# Designing a Minibinder Against GspG, One Step at a Time

The target is the type II secretion system protein GspG, from Pseudomonadota.

Target sequence: MARPPPPAAPPHRPAPALIVPNVIGRADDARATAARTDVNNLMQALKLYRLDNQRYPTADQGLQALLTRPTAGPAAPNWKPYVEKLPSDPWGKPYQYLNPGIKGEIDVFSLGADGQPGGEGNNADIGSWQ

Starting design, a minibinder: SIEEKKKQKAGKLITIMKLMLDLHLPDSDDAEEFKSDIESIANNGGDLDDAEKTLRKMIRELKKQGFEKAAESFEKDMEEILAQ

Computed backbone of the complex, before any changes:
């Protein structure tokens, strides 16, 4: 009875290369694009929340107010569900919500791959001010 | 008015300080001191000079702990707010 074949052998290359494959760069570009889309969708939901309820959610109420009616803080008298779920960013981290915002009236953003403010390339923040 | 603009700026600096605590300093020995300083500024009318002083102290601590990239980003945000 033949065994299943082993997985393909890895390519025989000397020590880890300085070359960063384009495949990794393209995967991170797709993640940045997905984060941009999520930020835009969250901002649209927040603007509808404000239109219905006369204010954005407070910092303590957070993005959760888009999913469930807040029970603490200022009331949301005309509340309805604004999202079906709260997405995580493409790196598995929660999106940040600031009220008042640093850049705008409110801010929504992803911290990027390294989970820290600022940075370049794949580590750059992806925010509502952009 | 000048006073309204100072209050808006102080609010933004307080937001930065709270973000710094949440992301980088939640378990530091200084975290309770910074939290108390932030509350004091907010309870005393959001004095912009006090907010700037505390934020500069927090940025210095962030650099000491090795978060230099984050510290530079927060410092740039602070300077842009103060220059408005």
């Amino acid at each position: 009875m033949a065994r299943p074949p082993p997985p393909a052998a890895p390519p025989h290359r000397p020590a880890p290369a300085l070359i960063v494959p384009n495949v990794i760069g393209r995967a991170d570009d797709a993640r940045a694009t997905a984060a941009r889309t999520d930020v835009n969708n969250l901002m649209q939901a927040l603007k509808l929340y404000r239109l219905d309820n006369q204010r954005y959610p407070t910092a303590d109420q957070g993005l959760q107010a888009l999913l469930t009616r807040p029970t603490a803080g200022p009331a949301a008298p005309n509340w309805k569900p604004y999202v079906e779920k709260l997405p995580s960013d493409p790196w598995g981290k929660p999106y940040q919500y600031l009220n008042p915002g640093i850049k705008g009236e409110i801010d929504v953003f992803s911290l990027g791959a390294d989970g820290q403010p600022g940075g370049e390339g794949n580590n750059a923040d992806i925010g509502s001010w952009q | 008015s000048i006073e309204e603009k100072k209050k808006q700026k102080a609010g933004k600096l307080i937001t930065i300080m709270k973000l710094m605590l949440d992301l980088h300093l939640p378990d530091s020995d200084d975290a309770e001191e910074f939290k108390s300083d932030i509350e004091s500024i907010a309870n005393n009318g959001g004095d912009l000079d006090d907010a700037e002083k505390t934020l500069r102290k927090m940025i210095r601590e962030l650099k000491k702990q090795g978060f230099e990239k984050a510290a530079e980003s927060f410092e740039k945000d602070m300077e842009e707010i103060l220059a408005q």

Every structure, contact and binding effect described here was computed, and none has been measured in a laboratory.

## Helix 1 beside Pro100

Step 1 makes the edit K12R in helix 1 of the binder. Lys12 sits near the target's Gly101, Ile102 and Lys103 but makes only light contact with them. The edit is predicted to be helpful, and it is carried forward. In the model, Arg12 lies against Pro100, and its side chain hydrogen-bonds to the backbone of Gly101 and Ile102. A likely reason is that arginine's head group carries several N–H groups and can serve more than one backbone partner at once, while lysine's single amine has less to offer.

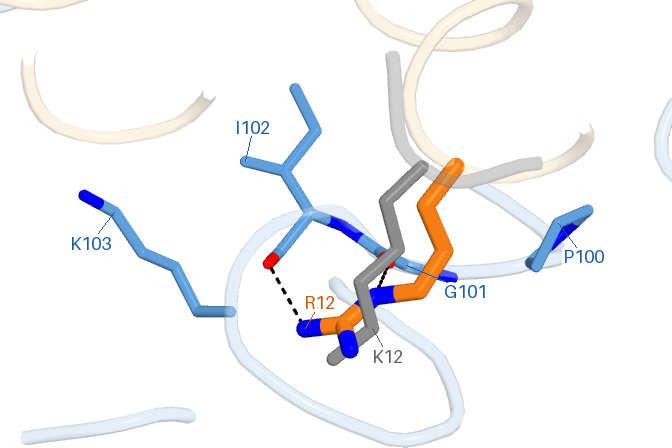
K12R near target residues Pro100, Gly101, Ile102 and Lys103, with the old side chain in gray, the new one in orange and the target in blue. Dashes in these pictures mark polar contacts in a single prediction; the text goes by what most predictions agree on, which may be fewer bonds.

Step 2 edits the neighboring position, G11A. Gly11 has no side chain and only grazes the target's Pro100. This edit too is predicted to be helpful, so Ala11 joins Arg12 in the best design so far. The contact itself hardly changes, since Ala11 also touches Pro100 only lightly. The gain may come from within the binder: alanine suits a helix better than flexible glycine does.

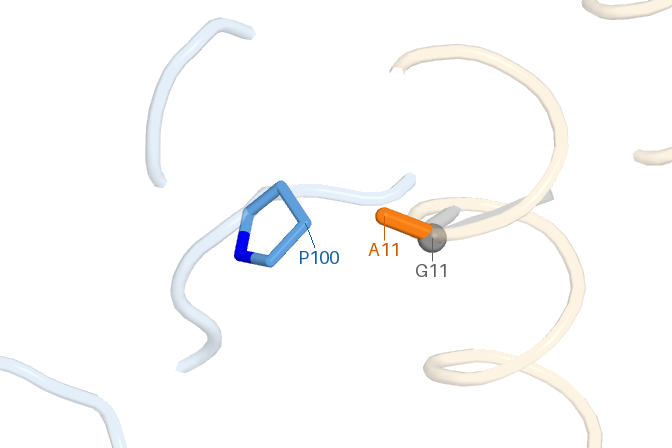
G11A beside target residue Pro100.

## Helices 1 and 4 edited together

Step 3 combines four edits, A11L/L19F/A70V/D77Y. In helix 1, Ala11 lightly touches Pro100, and Leu19 lies loosely near Gln96, Leu98, Ile102 and Phe109. In helix 4, Ala70 lightly touches Pro117, while Asp77 rests against Ile102 and forms a salt bridge with Lys103. The combination is predicted to be severely harmful, and the best design so far is kept. The model no longer places the binder reliably, so no new contacts can be read from it. All four new side chains are larger than the old ones, which makes crowding a possible cause, but the step cannot say which edit matters most.

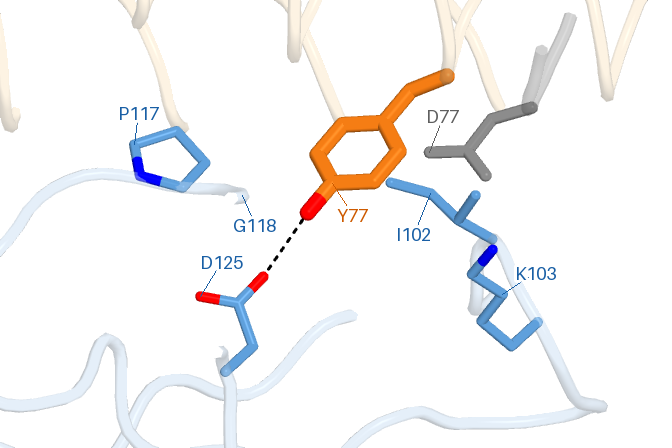
D77Y, one of the four edits, with target residues Ile102, Lys103, Pro117, Gly118 and Asp125.

Step 4 returns to the best design so far and tries I16F/L23Y/H24F/D77F. Ile16 packs against Ile102, and Leu23 against Leu111 and Pro117. His24 hydrogen-bonds to Gln116 and also rests on Pro117. Asp77 has the contacts described in step 3. Once again the prediction is strongly harmful, and none of the four edits is kept. The binder's placement is again too uncertain to interpret. Three of the edits add considerable bulk, so crowding may contribute here as well, though no single edit can be blamed.

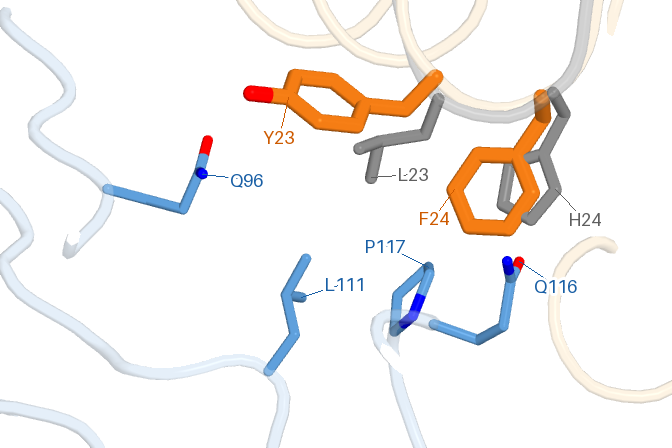
L23Y and H24F, laid onto the earlier design's pose, near target residues Gln96, Leu111, Gln116 and Pro117.

Step 5 applies T15S/K69R/S73T/D77Y to the best design so far. Thr15 packs against Leu98 and Ile102, and its side chain hydrogen-bonds to the backbone of Pro100. Lys69 and Ser73, both in helix 4, have no lasting contact with the target. Asp77 still packs on Ile102 and pairs with Lys103. Together the edits are predicted to be helpful, and all four are carried forward.

Ser15 keeps the hydrogen bond to the backbone of Pro100 but gives up the packing. Arg69 forms a salt bridge with Asp114, and Thr73 packs on Pro117. Tyr77 stays against Ile102 and exchanges the salt bridge for a hydrogen bond with Asp125. Elsewhere, Leu19 now packs on Leu98 and Glu80 pairs with Lys103, while Leu23 loses its contact with Pro117. The new charge pairs offer a plausible reason for the gain, but the step does not show how much each edit contributes.

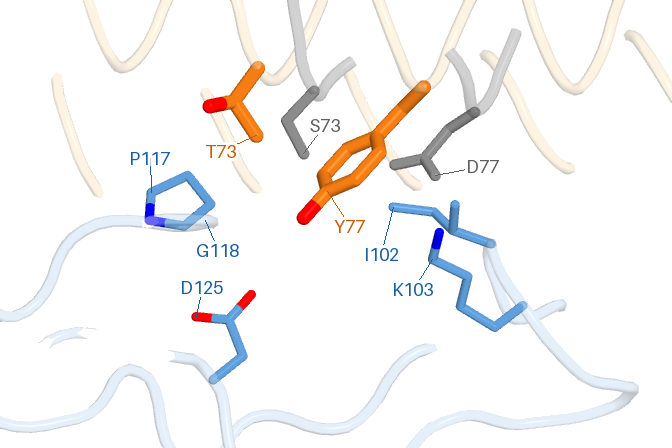
D77Y and S73T with target residues Ile102, Lys103, Pro117, Gly118 and Asp125.

## Ile16 and Arg69, one at a time

Step 6 makes a single edit, I16N. Ile16 is an oily side chain packed against the target's Ile102. The change is predicted to be harmful, and Ile16 stays. Asn16 still reaches Ile102, and Leu19 and Leu23 even gain contacts with Phe109 and Pro117. The likely problem is therefore the kind of contact rather than its absence: a polar amide is a poor partner for an oily isoleucine.

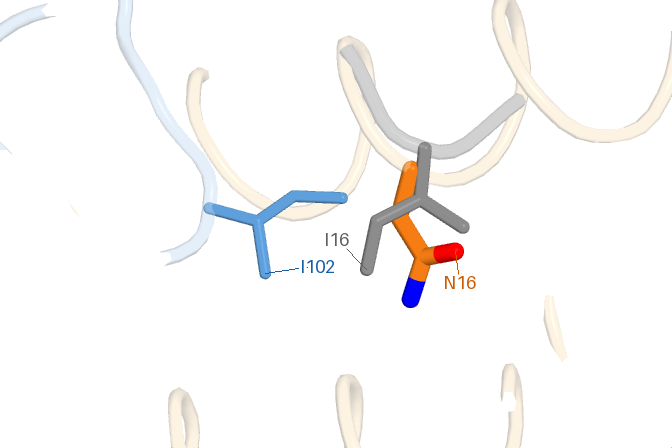
I16N beside target residue Ile102.

Step 7 tests R69N. Arg69 holds its salt bridge with the target's Asp114. Replacing it is predicted to be harmful, so the arginine is retained. Asn69 has no lasting contact with the target. Asparagine is uncharged and cannot form a salt bridge, which probably accounts for the loss.

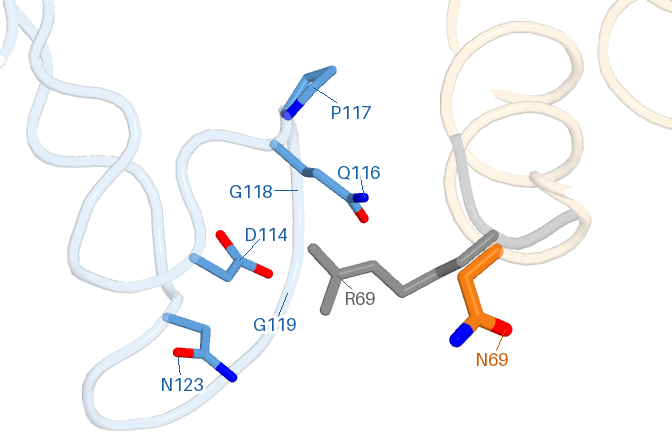
R69N near target residues Asp114, Gln116, Pro117, Gly118, Gly119 and Asn123.

## Helix 3, and the middle of helix 1

Step 8 moves to helix 3 with K63R. Lys63 makes no steady contact with the target. The edit is predicted to be harmless, making no real difference, and the best design so far stays unchanged. Arg63 does not reach the target either. Since the positive charge is also preserved, little change is to be expected.

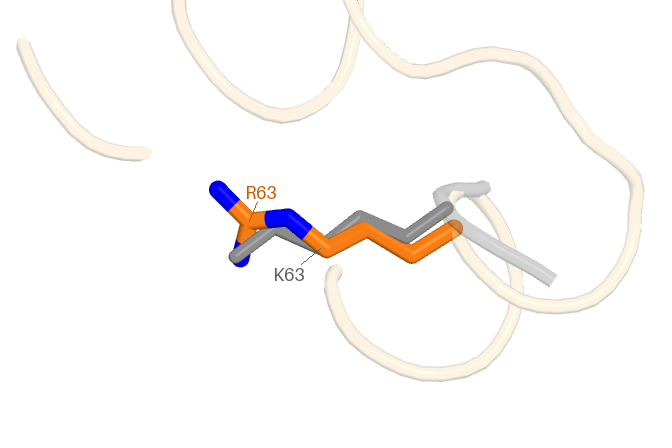
K63R in helix 3, where no target residue is close enough to be drawn.

Step 9 pairs K18R with L19W in helix 1. Lys18 brushes Ala59 and Asp60, and Leu19 packs on Gln96 and Leu98. The pair is predicted to be harmful and is not kept.

Arg18 has no steady contact. Trp19, by contrast, hydrogen-bonds to Gln96 and packs on Leu98, Ile102, Phe109 and Pro117. Ser15 and Leu23 also gain packing, on Pro100 and Pro117 respectively, but Tyr77 loses its hydrogen bond with Asp125. A longer list of contacts evidently does not guarantee a better prediction. Perhaps the large tryptophan disturbs its surroundings, although the effect of K18R is not separated from it.

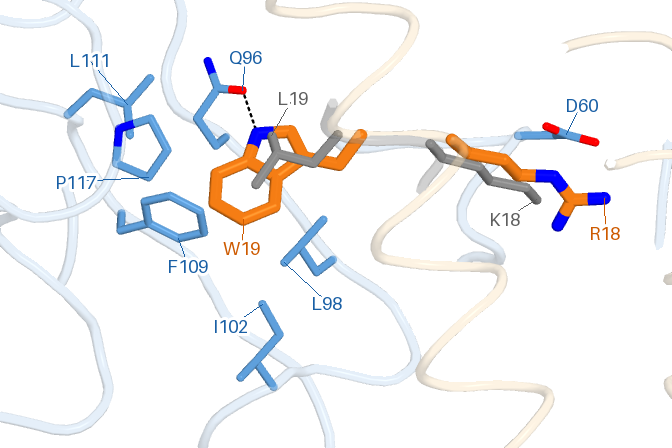
L19W and K18R with target residues Asp60, Gln96, Leu98, Ile102, Phe109, Leu111 and Pro117, and also Ala59 in the neighborhood of residue 18.

## Helix 4 against Pro117 and Ile102

Step 10 makes the edit F74M. Phe74 packs against the target's Pro117. Methionine here is predicted to be harmless, about equal to phenylalanine, and the best design so far keeps Phe74. Met74 also packs on Pro117. Nearby, Met20 comes to rest on the same proline, and Arg69 hydrogen-bonds to the backbone of Gln116. Both side chains at position 74 are large and apolar, which is probably why they are interchangeable.

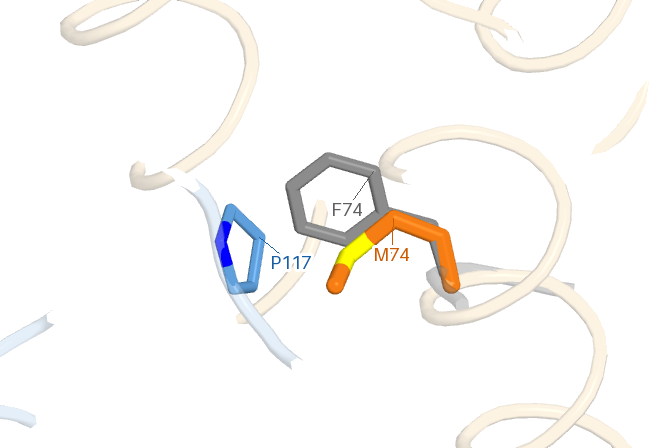
F74M beside target residue Pro117.

Step 11 examines Y77D, which restores the residue of the starting design at this one position. Tyr77 packs on Ile102 and hydrogen-bonds to Asp125. The reversal is predicted to be harmless, with no clear gain or loss, and Tyr77 remains in the best design so far. Asp77 keeps the contact with Ile102 and regains its salt bridge with Lys103. One polar partnership appears to make up for the other.

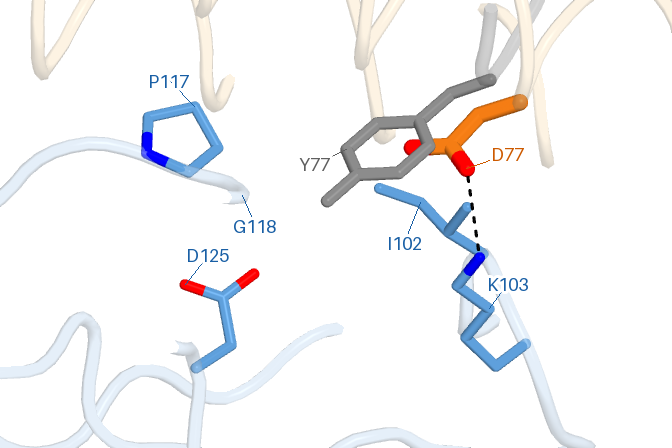
Y77D with target residues Ile102, Lys103, Pro117, Gly118 and Asp125.

## Several positions at once

Step 12 combines H24M/K63R/T73S/Y77D. His24 lightly touches Gln116 and Pro117, Lys63 is clear of the target, Thr73 packs on Pro117, and Tyr77 has the contacts given in step 11. The set is predicted to be badly harmful and is set aside.

Met24 packs on Pro117, and Asp77 again pairs with Lys103. Leu19 gains a contact with Phe109. Arg63 remains out of reach, Ser73 only grazes Gly118, and Glu80 loses its salt bridge with Lys103. K63R and Y77D were each harmless alone, so suspicion falls on H24M, T73S or the way the edits combine. The contacts do not settle which.

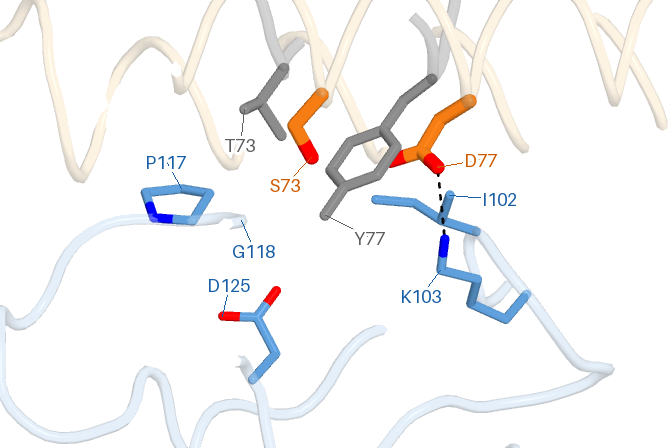
Y77D and T73S with target residues Ile102, Lys103, Pro117, Gly118 and Asp125.

Step 13 joins L19I to R69D. Leu19 packs on Gln96 and Leu98, while Arg69 pairs with Asp114. Here the prediction is heavily harmful, and both original residues stay. The model gives no dependable placement for the binder. Aspartate at position 69 would put a negative charge near the target's negative Asp114, a likely source of repulsion, but the share due to L19I is unknown.

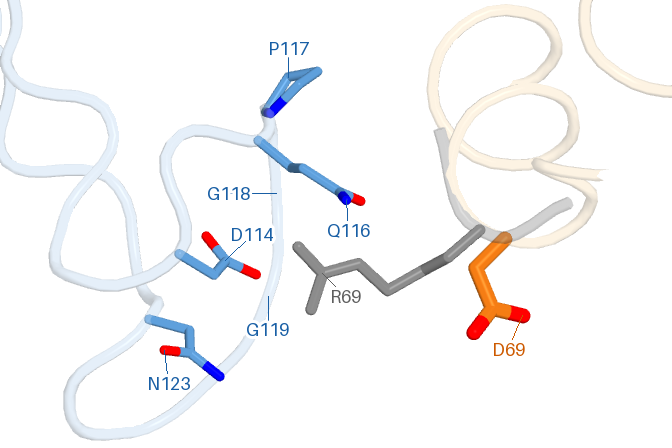
R69D, laid onto the earlier design's pose, near target residues Asp114, Gln116, Pro117, Gly118, Gly119 and Asn123.

Step 14 applies D22A/L23K/R69S/I81M. Asp22 lightly touches Gln96, Leu23 packs on Leu111, Arg69 pairs with Asp114, and Ile81 lightly touches Ile102. Together these edits are predicted to be very harmful, and the best design so far stands. No trustworthy new contacts are available. Serine cannot replace the charge of Arg69, which may explain part of the damage; the other three edits cannot be judged separately.

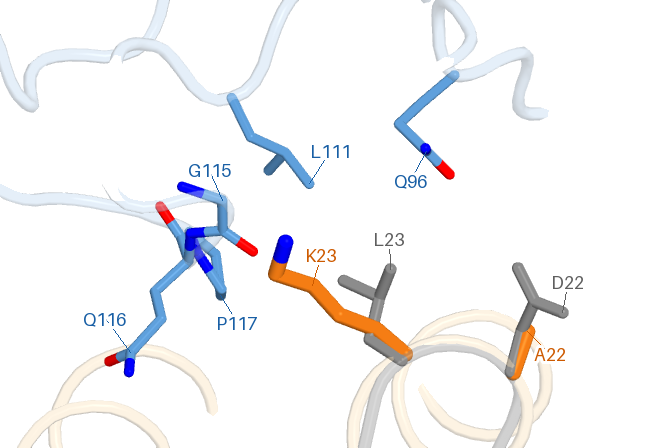
L23K and D22A, laid onto the earlier design's pose, near target residues Gln96, Leu111, Gly115, Gln116 and Pro117.

Step 15 tries A11F/L23Q/H24L/T73I. Ala11 packs on Pro100, Leu23 on Leu111 and Thr73 on Pro117, while His24 only skims Gln116 and Pro117. The combination is predicted to be profoundly harmful, and nothing is carried forward.

This time the binder shifts across the target. Phe11 and Ile73 have no steady contact, Gln23 packs on Pro94, and Leu24 meets Leu111 and Gly115. Phe74 moves onto Leu111, and Tyr77 onto Phe109 and Trp129. The shift costs Arg12 its packing on Pro100, Ser15 its hydrogen bond to that residue's backbone, and Arg69 its salt bridge with Asp114. Losing these polar contacts probably hurts, but which edit drives the shift is unclear.

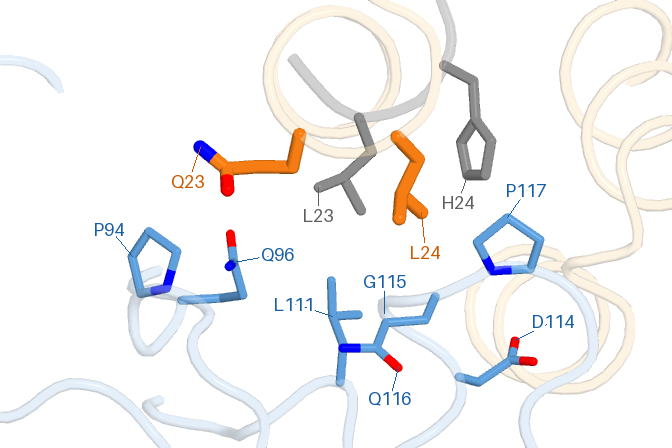
L23Q and H24L with target residues Pro94, Gln96, Leu111, Asp114, Gly115, Gln116 and Pro117.

## Lys18 and the binder's loops

Step 16 makes the edit K18G in helix 1. Lys18 lightly touches the target's Ala59 and Asp60. The edit is predicted to be harmful, and Lys18 is kept. Gly18 has no steady contact. As little contact was there to lose, the flexibility that glycine brings to a helix may be the larger cost.

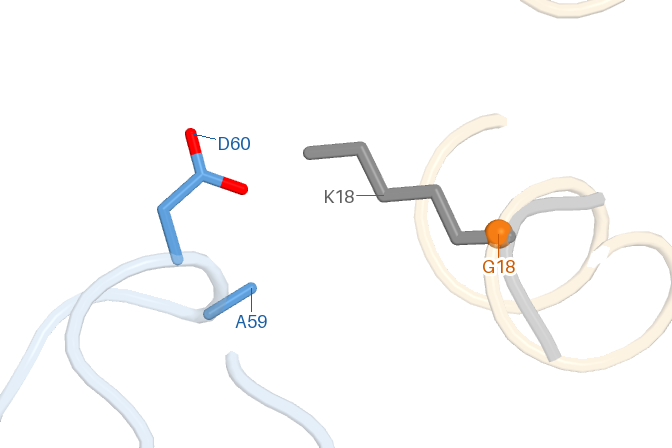
K18G near target residues Ala59 and Asp60.

Step 17 changes two loop residues, P26K/Q84E. Neither Pro26 nor Gln84 has a steady contact with the target. The pair is predicted to be helpful, and both edits are adopted. Lys26 and Glu84 make no steady contact either, so the interface does not explain the gain, and the two effects cannot be told apart.

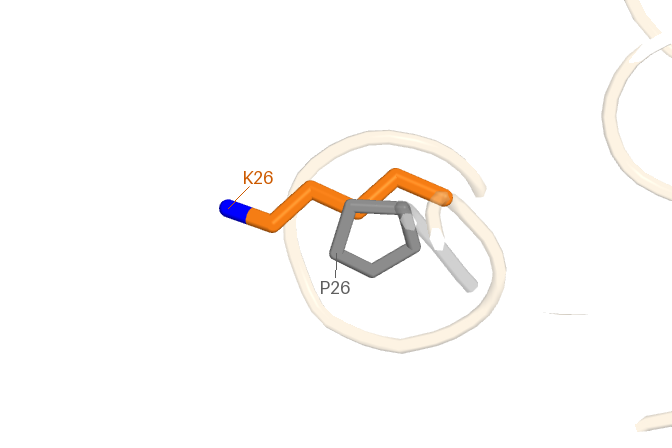
P26K in a binder loop, where no target residue is close enough to be drawn.

The design from step 17 is the overall best, and it is predicted to be a large improvement on the starting design.

Final design: SIEEKKKQKAARLISIMKLMLDLHLKDSDDAEEFKSDIESIANNGGDLDDAEKTLRKMIRELKKQGFERAAETFEKYMEEILAE

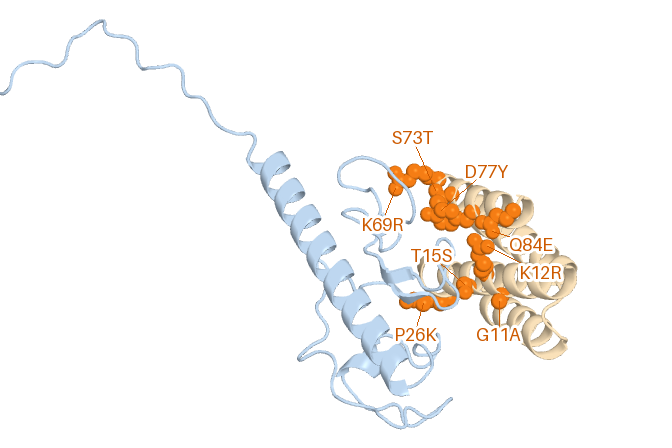
The whole final complex, with the target in pale blue, the binder in pale orange and the side chains that differ from the starting design as orange spheres.

## What this target wants from a binder

The predictions favor a binder that lays two helices across the target, with oily side chains at the center and well-placed polar groups around them.

On helix 1, position 12 favors arginine, which reaches the backbone of Gly101 and Ile102. Position 15 suits a small hydroxyl side chain: both threonine and serine hydrogen-bond to the backbone of Pro100. Position 16 needs an oily residue against Ile102, as the asparagine edit shows on its own. Leucine is the best choice tried at positions 19 and 23, facing Leu98 and Leu111, although every alternative there was tested alongside other edits. Alanine is favored over glycine at position 11, and lysine over glycine at position 18.

On helix 4, position 69 calls for a positive charge that can pair with Asp114, and arginine does this in the final design. Position 74 accepts phenylalanine or methionine against Pro117. Position 77 accepts tyrosine or aspartate, each with its own polar partner. Ala70 and Thr73 add packing on Pro117, and Glu80 pairs with Lys103, though no step isolates their value.

The clearest things to avoid are a polar side chain at position 16, the loss of arginine at position 69, and glycine at position 18. Large side chains at position 11 and several bulky replacements at once also look risky, but those warnings rest on combined edits. Finally, contact counts alone are a poor guide: the tryptophan at position 19 touches more of the target, yet the design carrying it is predicted to be worse.